# Nanobody substitutions at a site on methionine–tRNA ligase

A methionine, with its long and flexible side chain, marked one loop of the target site, alongside a run of lysines and several leucine-bearing strands. The target was a sequence from bacterial methionine–tRNA ligase, possibly a single domain of the enzyme, and the binder was a nanobody (VHH). All structures and binding effects described here were predicted by computation, not measured.

Target sequence: MSNDLPKQAETRSAAETLSPSVDSSEIVNAGTPAIQAAAQQADEQIDIELFGRVKLRVGQIESAEKIEKSKKLLKLQVNLGPTYGKRQILAGISQFYQPEELVGRKIVVVANLKPAKLMGEESQGMLLAASNQDLSVLNLVDPGQDLEVGSEVR

Starting nanobody: QVQLQESGGGSVQAGGSLTLSCAASGYTSSILAIGWFRQAPGKENEGVAAIDWDGGSTTYADSVKGRFTISRDNAKDTVYLRMNSLKPEDTAIYYCASATLANPGGGYYTYWGQGTQVTVSS

Predicted structure:
Amino acid sequence: MSNDLPKQAETRSAAETLSPSVDSSEIVNAGTPAIQAAAQQADEQIDIELFGRVKLRVGQIESAEKIEKSKKLLKLQVNLGPTYGKRQILAGISQFYQPEELVGRKIVVVANLKPAKLMGEESQGMLLAASNQDLSVLNLVDPGQDLEVGSEVR
Amino acid sequence: QVQLQESGGGSVQAGGSLTLSCAASGYTSSILAIGWFRQAPGKENEGVAAIDWDGGSTTYADSVKGRFTISRDNAKDTVYLRMNSLKPEDTAIYYCASATLANPGGGYYTYWGQGTQVTVSS
């Protein structure tokens, strides 16, 4: 566990390259950025300070249901505790989990993502999952059941 | 990995029509949905239309409903946006984007095309 690295300069997210000269208060369907350079920067090394800007929390799924307009998305209501509140999260996990087995499960959530829309539904965070390369196996990351909802993940 | 390439943009008079194509390649079996987005000069990006990859269900922004149609050929990895009754305010760079199982824990579009310009003259 050698995680104590010095701070270094942070790289700006490419999500801010979109249309900076307009009033952001005029955004319709504003949860979904059009150009996301973050996927183009996969495999780049990062400094520990950048990782520290990602806020991960223990969440608990309170309900799960299929989305009428999507074959693979589930709509989850997730409690992130008193600080972050309750969130709707969309996850493409319906081929791997039935809704009823998800209720009560504790998961790890990226709590500080901007909201986005997919197939007419809003997503207000991202749960973490592990999968193999051909996506035939997927497991939700499990923080254990003994932690309070809203606990930090570091 | 999914790659997306738009085509079919151009200039047209108000009231005219254009059809955009979004060709997907790579690991297209991982696609959950394809969306069309647009960014006008000085404006933020807005969602225009989206289609569920397997199920074919569609959704539209109110500003384009009834004028634009998104579709996919079931045998092809290409999504179309047919735009009728075009208005000057439809002028923008149009992007297609995909949400995929590469980020299964969130409902986010993560792979984006390079964009195609649509210009509608008064």

Residues were numbered sequentially along each chain, without an antibody numbering scheme. At the start, the binder's CDR1 reached target K72, D134 and L135, CDR2 faced the K69–K72 loop and M119, and CDR3 lay against the strands. Every substitution was in the binder, and each variant was made from and compared with the reference, the best design up to that point.

## Y108->F + Y109->K

As predicted, Y108->F + Y109->K was a non-event for binding. In CDR3, Y108 had hydrogen-bonded to the backbone of target K114, S123 and G125. Phenylalanine, lacking the hydroxyl, lay against target L73, L90 and L118 in a different pose, while K109 gave up the tyrosine's contact with L118. New hydrophobic packing may have offset the losses. The starting design remained the reference.

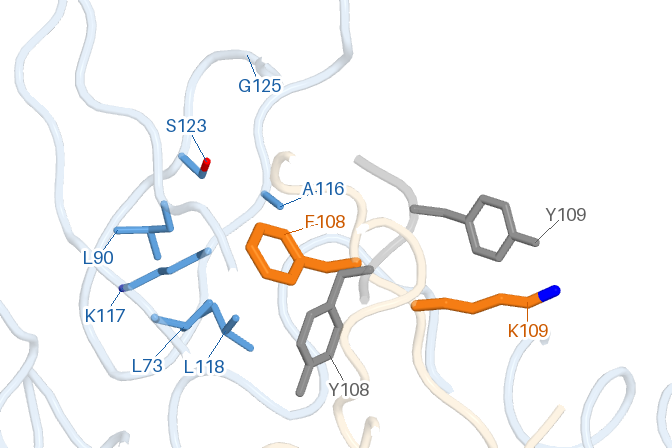
Y108->F + Y109->K near target L73, L90 and L118, with old side chains gray, new ones orange and target residues blue. Throughout, dashed lines are the polar contacts of just the one model drawn; only those that persist from model to model count as bonds in the text.

## I31->L + G107->E

The binder was changed by I31->L + G107->E, and the predicted outcome was a steep decline. In CDR1, L31 gained a backbone hydrogen bond to target K72. In CDR3, E107 lost glycine's backbone bond to target L90 and only grazed L73, L90, G92 and L118. A carboxylate among leucines was a plausible cause, though the two substitutions were not separated. Neither was kept.

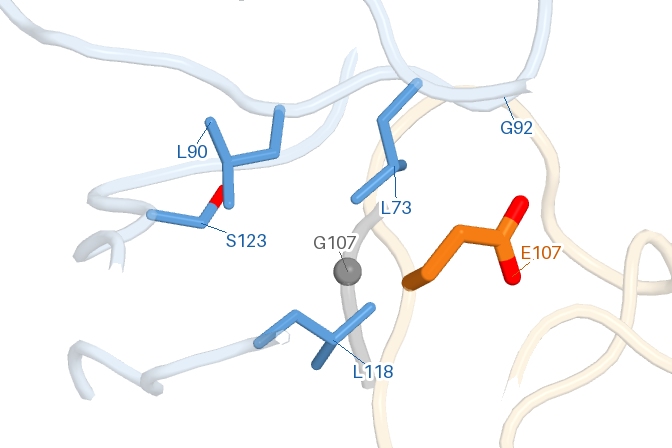
G107->E beside target L73, L90, G92 and L118.

## S57->G

When S57->G was introduced, the modelled complex was tighter. The CDR2 serine had rested against target K69, whereas glycine merely brushed K69 and M119 in a shifted pose. The contacts alone did not explain the gain, but glycine's small size and backbone freedom may have let the loop settle better. This variant became the reference.

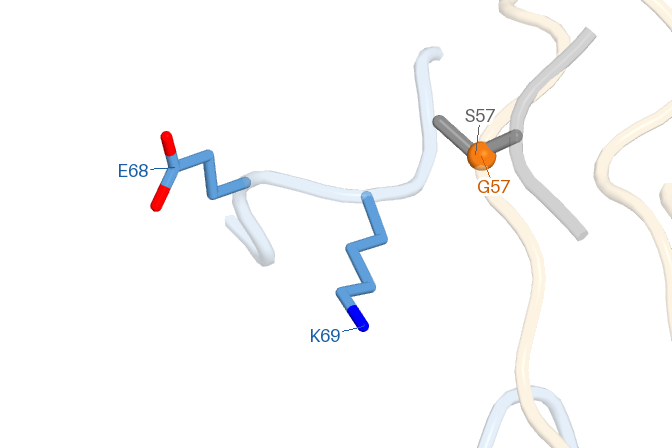
S57->G beside target E68 and K69.

## D54->E

Edited by D54->E, the binder was expected to hold the target about as strongly. The longer CDR2 side chain preserved the salt bridge to target K72 and the contact with K71, and added packing against K72. Flexible lysines could apparently accommodate either acid. The reference kept D54.

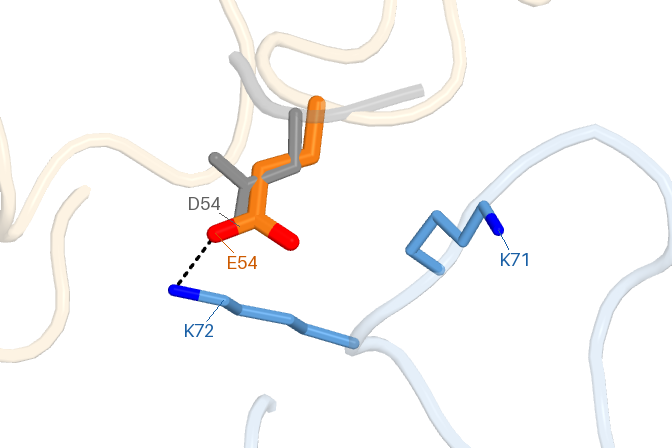
D54->E with target K71 and K72.

## G57->R

Set against the reference, the G57->R variant was a weaker predicted binder. Arginine pressed against target K69 and M119, which glycine had only skimmed. The pose shifted, and despite gains elsewhere, binder D52 and T58 lost hydrogen bonds to the target's lysine loop. A bulky, positive side chain probably disturbed the seating of CDR2, and G57 stayed.

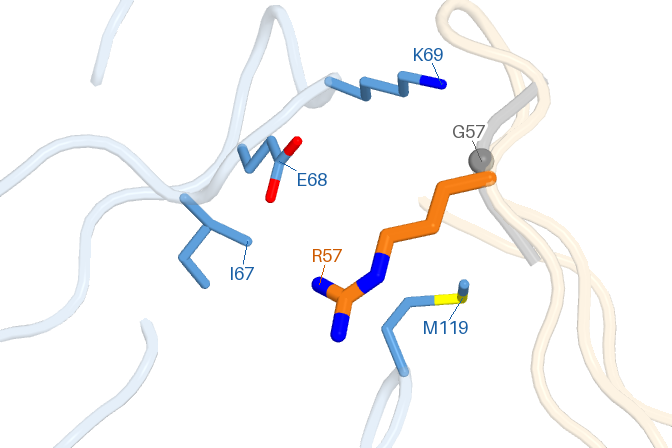
G57->R near target I67, E68, K69 and M119.

## G105->R

By the prediction, G105->R was a large loss for binding. This CDR3 glycine had made a backbone-to-backbone hydrogen bond with target L127, while arginine made only glancing contact with M126. The backbone bonds from binder P104 to target G92 and from binder G106 to target L90 also disappeared. The loop seemingly had no room here for a side chain, and the variant was dropped.

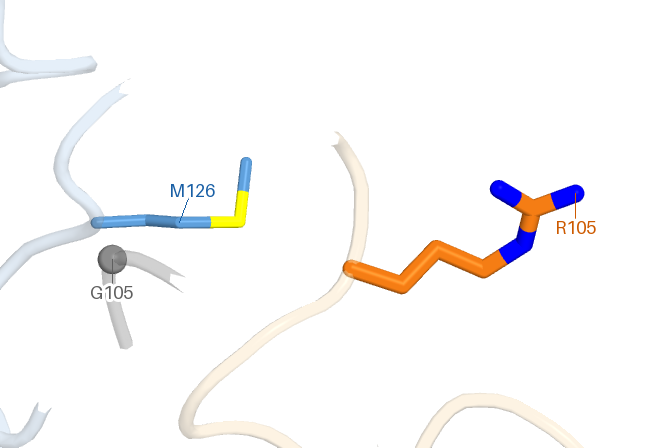
G105->R near target M126, with the old binder overlaid on the new pose.

## A33->L + D52->E

The next change was A33->L + D52->E, and computed binding declined sharply. In CDR1, L33 reached target L118 as well as M119. In CDR2, E52 still hydrogen-bonded to target S70 and K71 and added a bond to the K72 backbone, but no longer lay against K69 or M119. The pose moved, and binder T58 lost its bond to K69. Two longer side chains may have crowded this region, though neither could be blamed alone. Both were discarded.

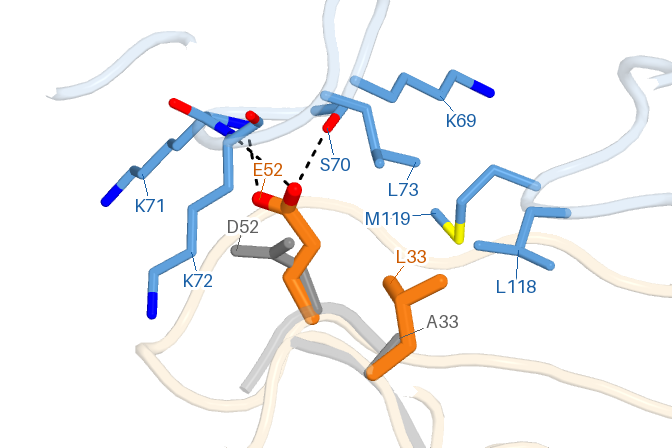
A33->L + D52->E near target K69–L73, L118 and M119, with the old binder overlaid on the new pose.

## P104->Y

With P104->Y introduced, the predicted complex was essentially no tighter or weaker. The CDR3 proline had contacted target L138 and bonded through its backbone to G92, whereas tyrosine just grazed M126 and L127. Binder G105 exchanged its backbone partner, target L127, for G92, a rearrangement that may have compensated. P104 was retained.

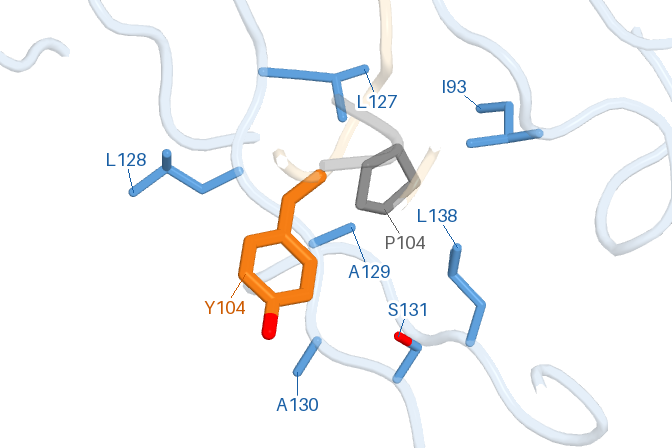
P104->Y near target I93, L127 and L138.

## D54->Y

Once edited by D54->Y, the binder was predicted to bind less strongly. Tyrosine leaned on target K72 but lost the salt bridge and the K71 contact. Since glutamate had been tolerated, negative charge was probably what suited this position beside the lysines. The reference was unchanged.

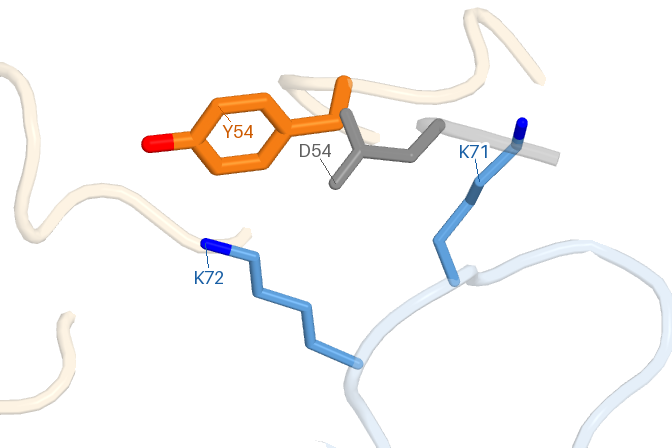
D54->Y with target K71 and K72.

## G107->P

Compared with the reference, the G107->P variant was a stronger binder in the model. Proline has no backbone NH, and glycine's hydrogen bond to target L90 was gone, but the ring nestled against target L73, A91 and L118. In the shifted pose, binder L32 also reached L73. A compact nonpolar ring likely suited this patch and may have stiffened CDR3. This became the new reference.

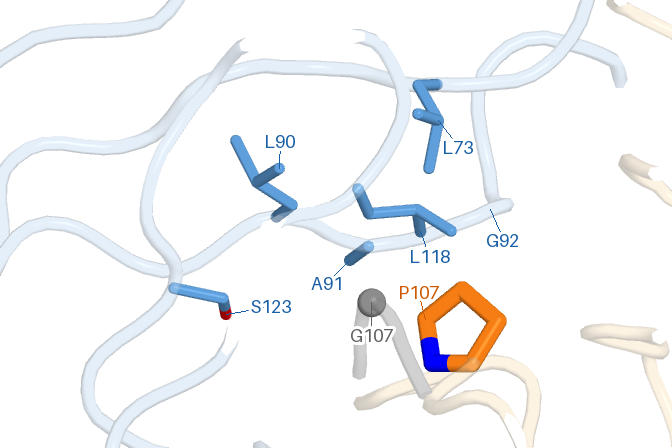
G107->P among target L73, L90, A91 and L118.

## G57->S

On the computed evidence, G57->S was a loss for binding. The restored serine again rested on target K69, and the pose shifted, separating binder L32 from target L73. The preference for glycine over serine thus held with P107 present, and G57 was kept.

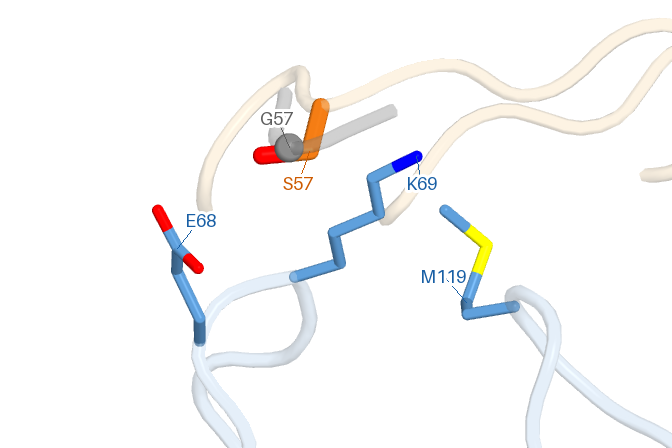
G57->S near target E68, K69 and M119.

## I51->S + G57->Y

CDR2 was changed by I51->S + G57->Y, and the predicted result was a severe decline. S51 lost isoleucine's faint contact with target M119, while Y57 lay against M119 and G120. Binder A33 left M119, and D52 lost its hydrogen bond to target S70. Bulk at 57 may have displaced the loop, but removing the isoleucine could also have unsettled the nanobody. The pair was not adopted.

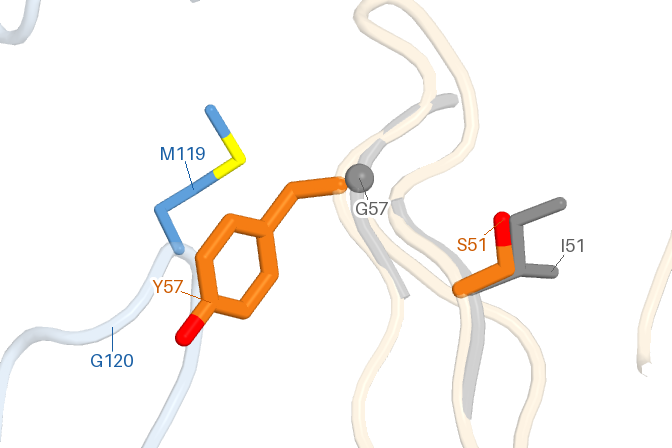
I51->S + G57->Y near target M119 and G120, with the old binder overlaid on the new pose.

## L101->Y

When L101->Y was introduced, the modelled complex was far weaker. The CDR3 leucine had fitted against target K72, G92 and L135. Tyrosine kept K72 and L135, lost G92, reached F96 and hydrogen-bonded to Q95. Elsewhere, binder L32, A33 and D52 lost contacts with target L73, M119 and K71, respectively. The larger ring probably won its new partners at the expense of the overall fit, and L101 stayed.

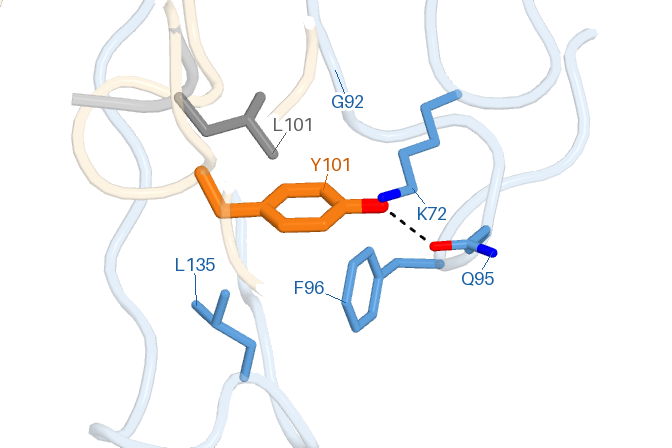
L101->Y among target K72, G92, Q95, F96 and L135.

## G105->N

Edited by G105->N, the binder was expected to bind much less strongly. Asparagine lost the backbone bond to target L127 and only brushed M126, L127 and A129, while binder P104 parted from target G92 and L138. Even a modest side chain had disrupted this stretch much as arginine did, suggesting a need for glycine's size or backbone angles. G105 remained.

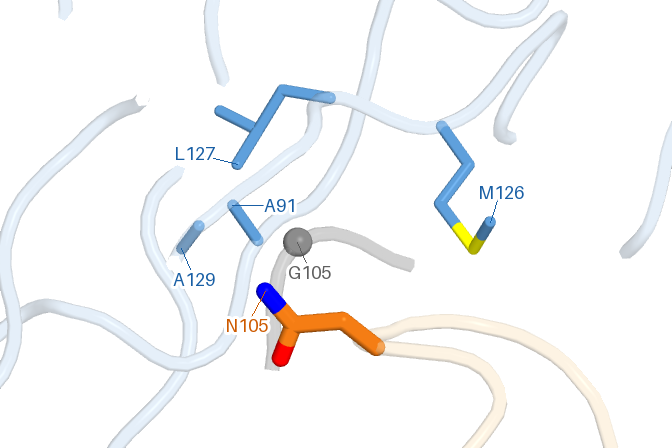
G105->N near target A91, M126, L127 and A129.

## L32->V + Y108->R

Against the reference, the L32->V + Y108->R variant was a stronger predicted binder. In CDR1, V32 preserved leucine's contacts with target K72 and L73, and the backbones of binder S29 and I31 gained hydrogen bonds to K72. In CDR3, R108 kept tyrosine's contact with target A116 and its bond to the S123 backbone, exchanged a G125 backbone bond for one to K114, and reached L113. Arginine's hydrogen-bond donors are well suited to backbone carbonyls, but the gain could not be assigned to either substitution alone. Both entered the reference.

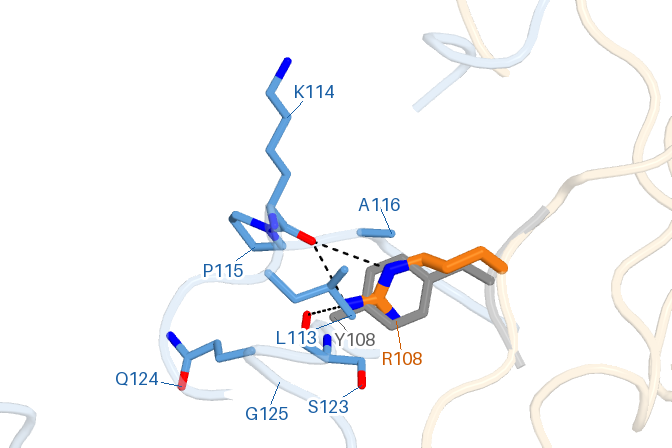
Y108->R near target L113, K114, A116, S123 and G125.

## T59->W

As modelled, T59->W made no real difference to binding. Like the CDR2 threonine, tryptophan rested on target M119, and it extended to G120 as the pose shifted. The position apparently had room for bulk without rewarding it. The reference kept T59.

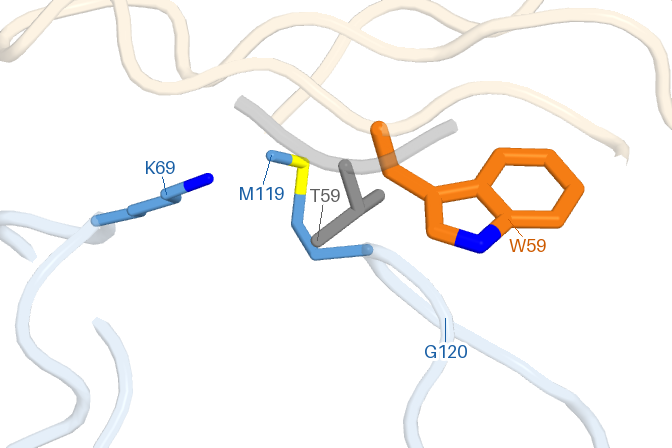
T59->W near target K69, M119 and G120.

## G57->Y + Y109->L

The binder received G57->Y + Y109->L, and the predicted outcome was a decline. Y57 spread across target I67, K69, S70 and M119, but binder D52 lost its K69 contact and its bond to the K71 backbone. L109 did not maintain tyrosine's contact with target L118. Either substitution could have contributed, although the result fitted the earlier pattern at 57. Neither was carried forward.

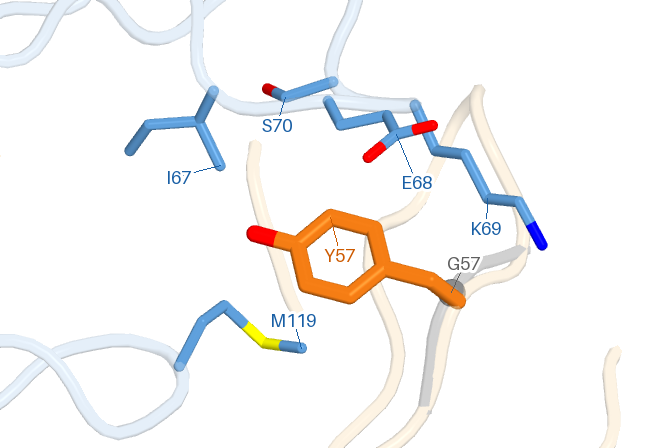
G57->Y near target I67, K69, S70 and M119, with the old binder overlaid on the new pose.

## The final design

The best design carried L32->V + S57->G + G107->P + Y108->R. It was predicted to bind far better than the starting nanobody, and its interface was modelled with confidence.

Final sequence: QVQLQESGGGSVQAGGSLTLSCAASGYTSSIVAIGWFRQAPGKENEGVAAIDWDGGGTTYADSVKGRFTISRDNAKDTVYLRMNSLKPEDTAIYYCASATLANPGGPRYTYWGQGTQVTVSS

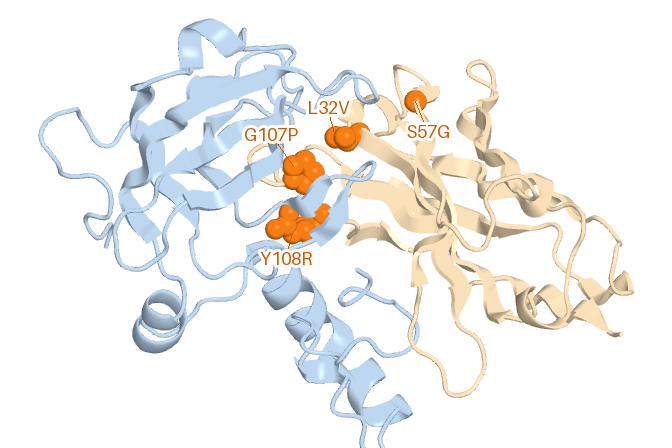
The final complex, with the target pale blue, the binder pale orange and the side chains that differ from the start as orange spheres.

## What this target wanted from a binder

At the target's K69–K72 loop, the predictions favored acidic CDR2 residues: D52 hydrogen-bonding to S70 and K71, and aspartate or glutamate at 54 pairing with K72. They favored glycine at binder position 57, where every variant with a side chain fared worse. Binder A33 and T59 covered target M119, and extra bulk at 59 brought no gain. In CDR1, Y27 held target Q133–L135, while V32 lay against K72 and L73.

In CDR3, the predictions favored leucine over tyrosine at 101, glycine at 105 for a close backbone approach to target L127, and proline at 107 against target L73 and A91. Arginine at 108, bonding to the target's K114 and S123 backbone, was favored in combination with V32. Positions 104, 108 and 109 showed some tolerance when the pose could adjust.

The predictions argued against side chains at 57 or 105, an aromatic ring at 101, and giving up the acid at 54. Less certainly, since these came from paired substitutions, they disfavored charge at 107 and lengthening 33 and 52 together. Added contacts at one position were repeatedly no guarantee of better predicted binding when neighboring loops lost their hold.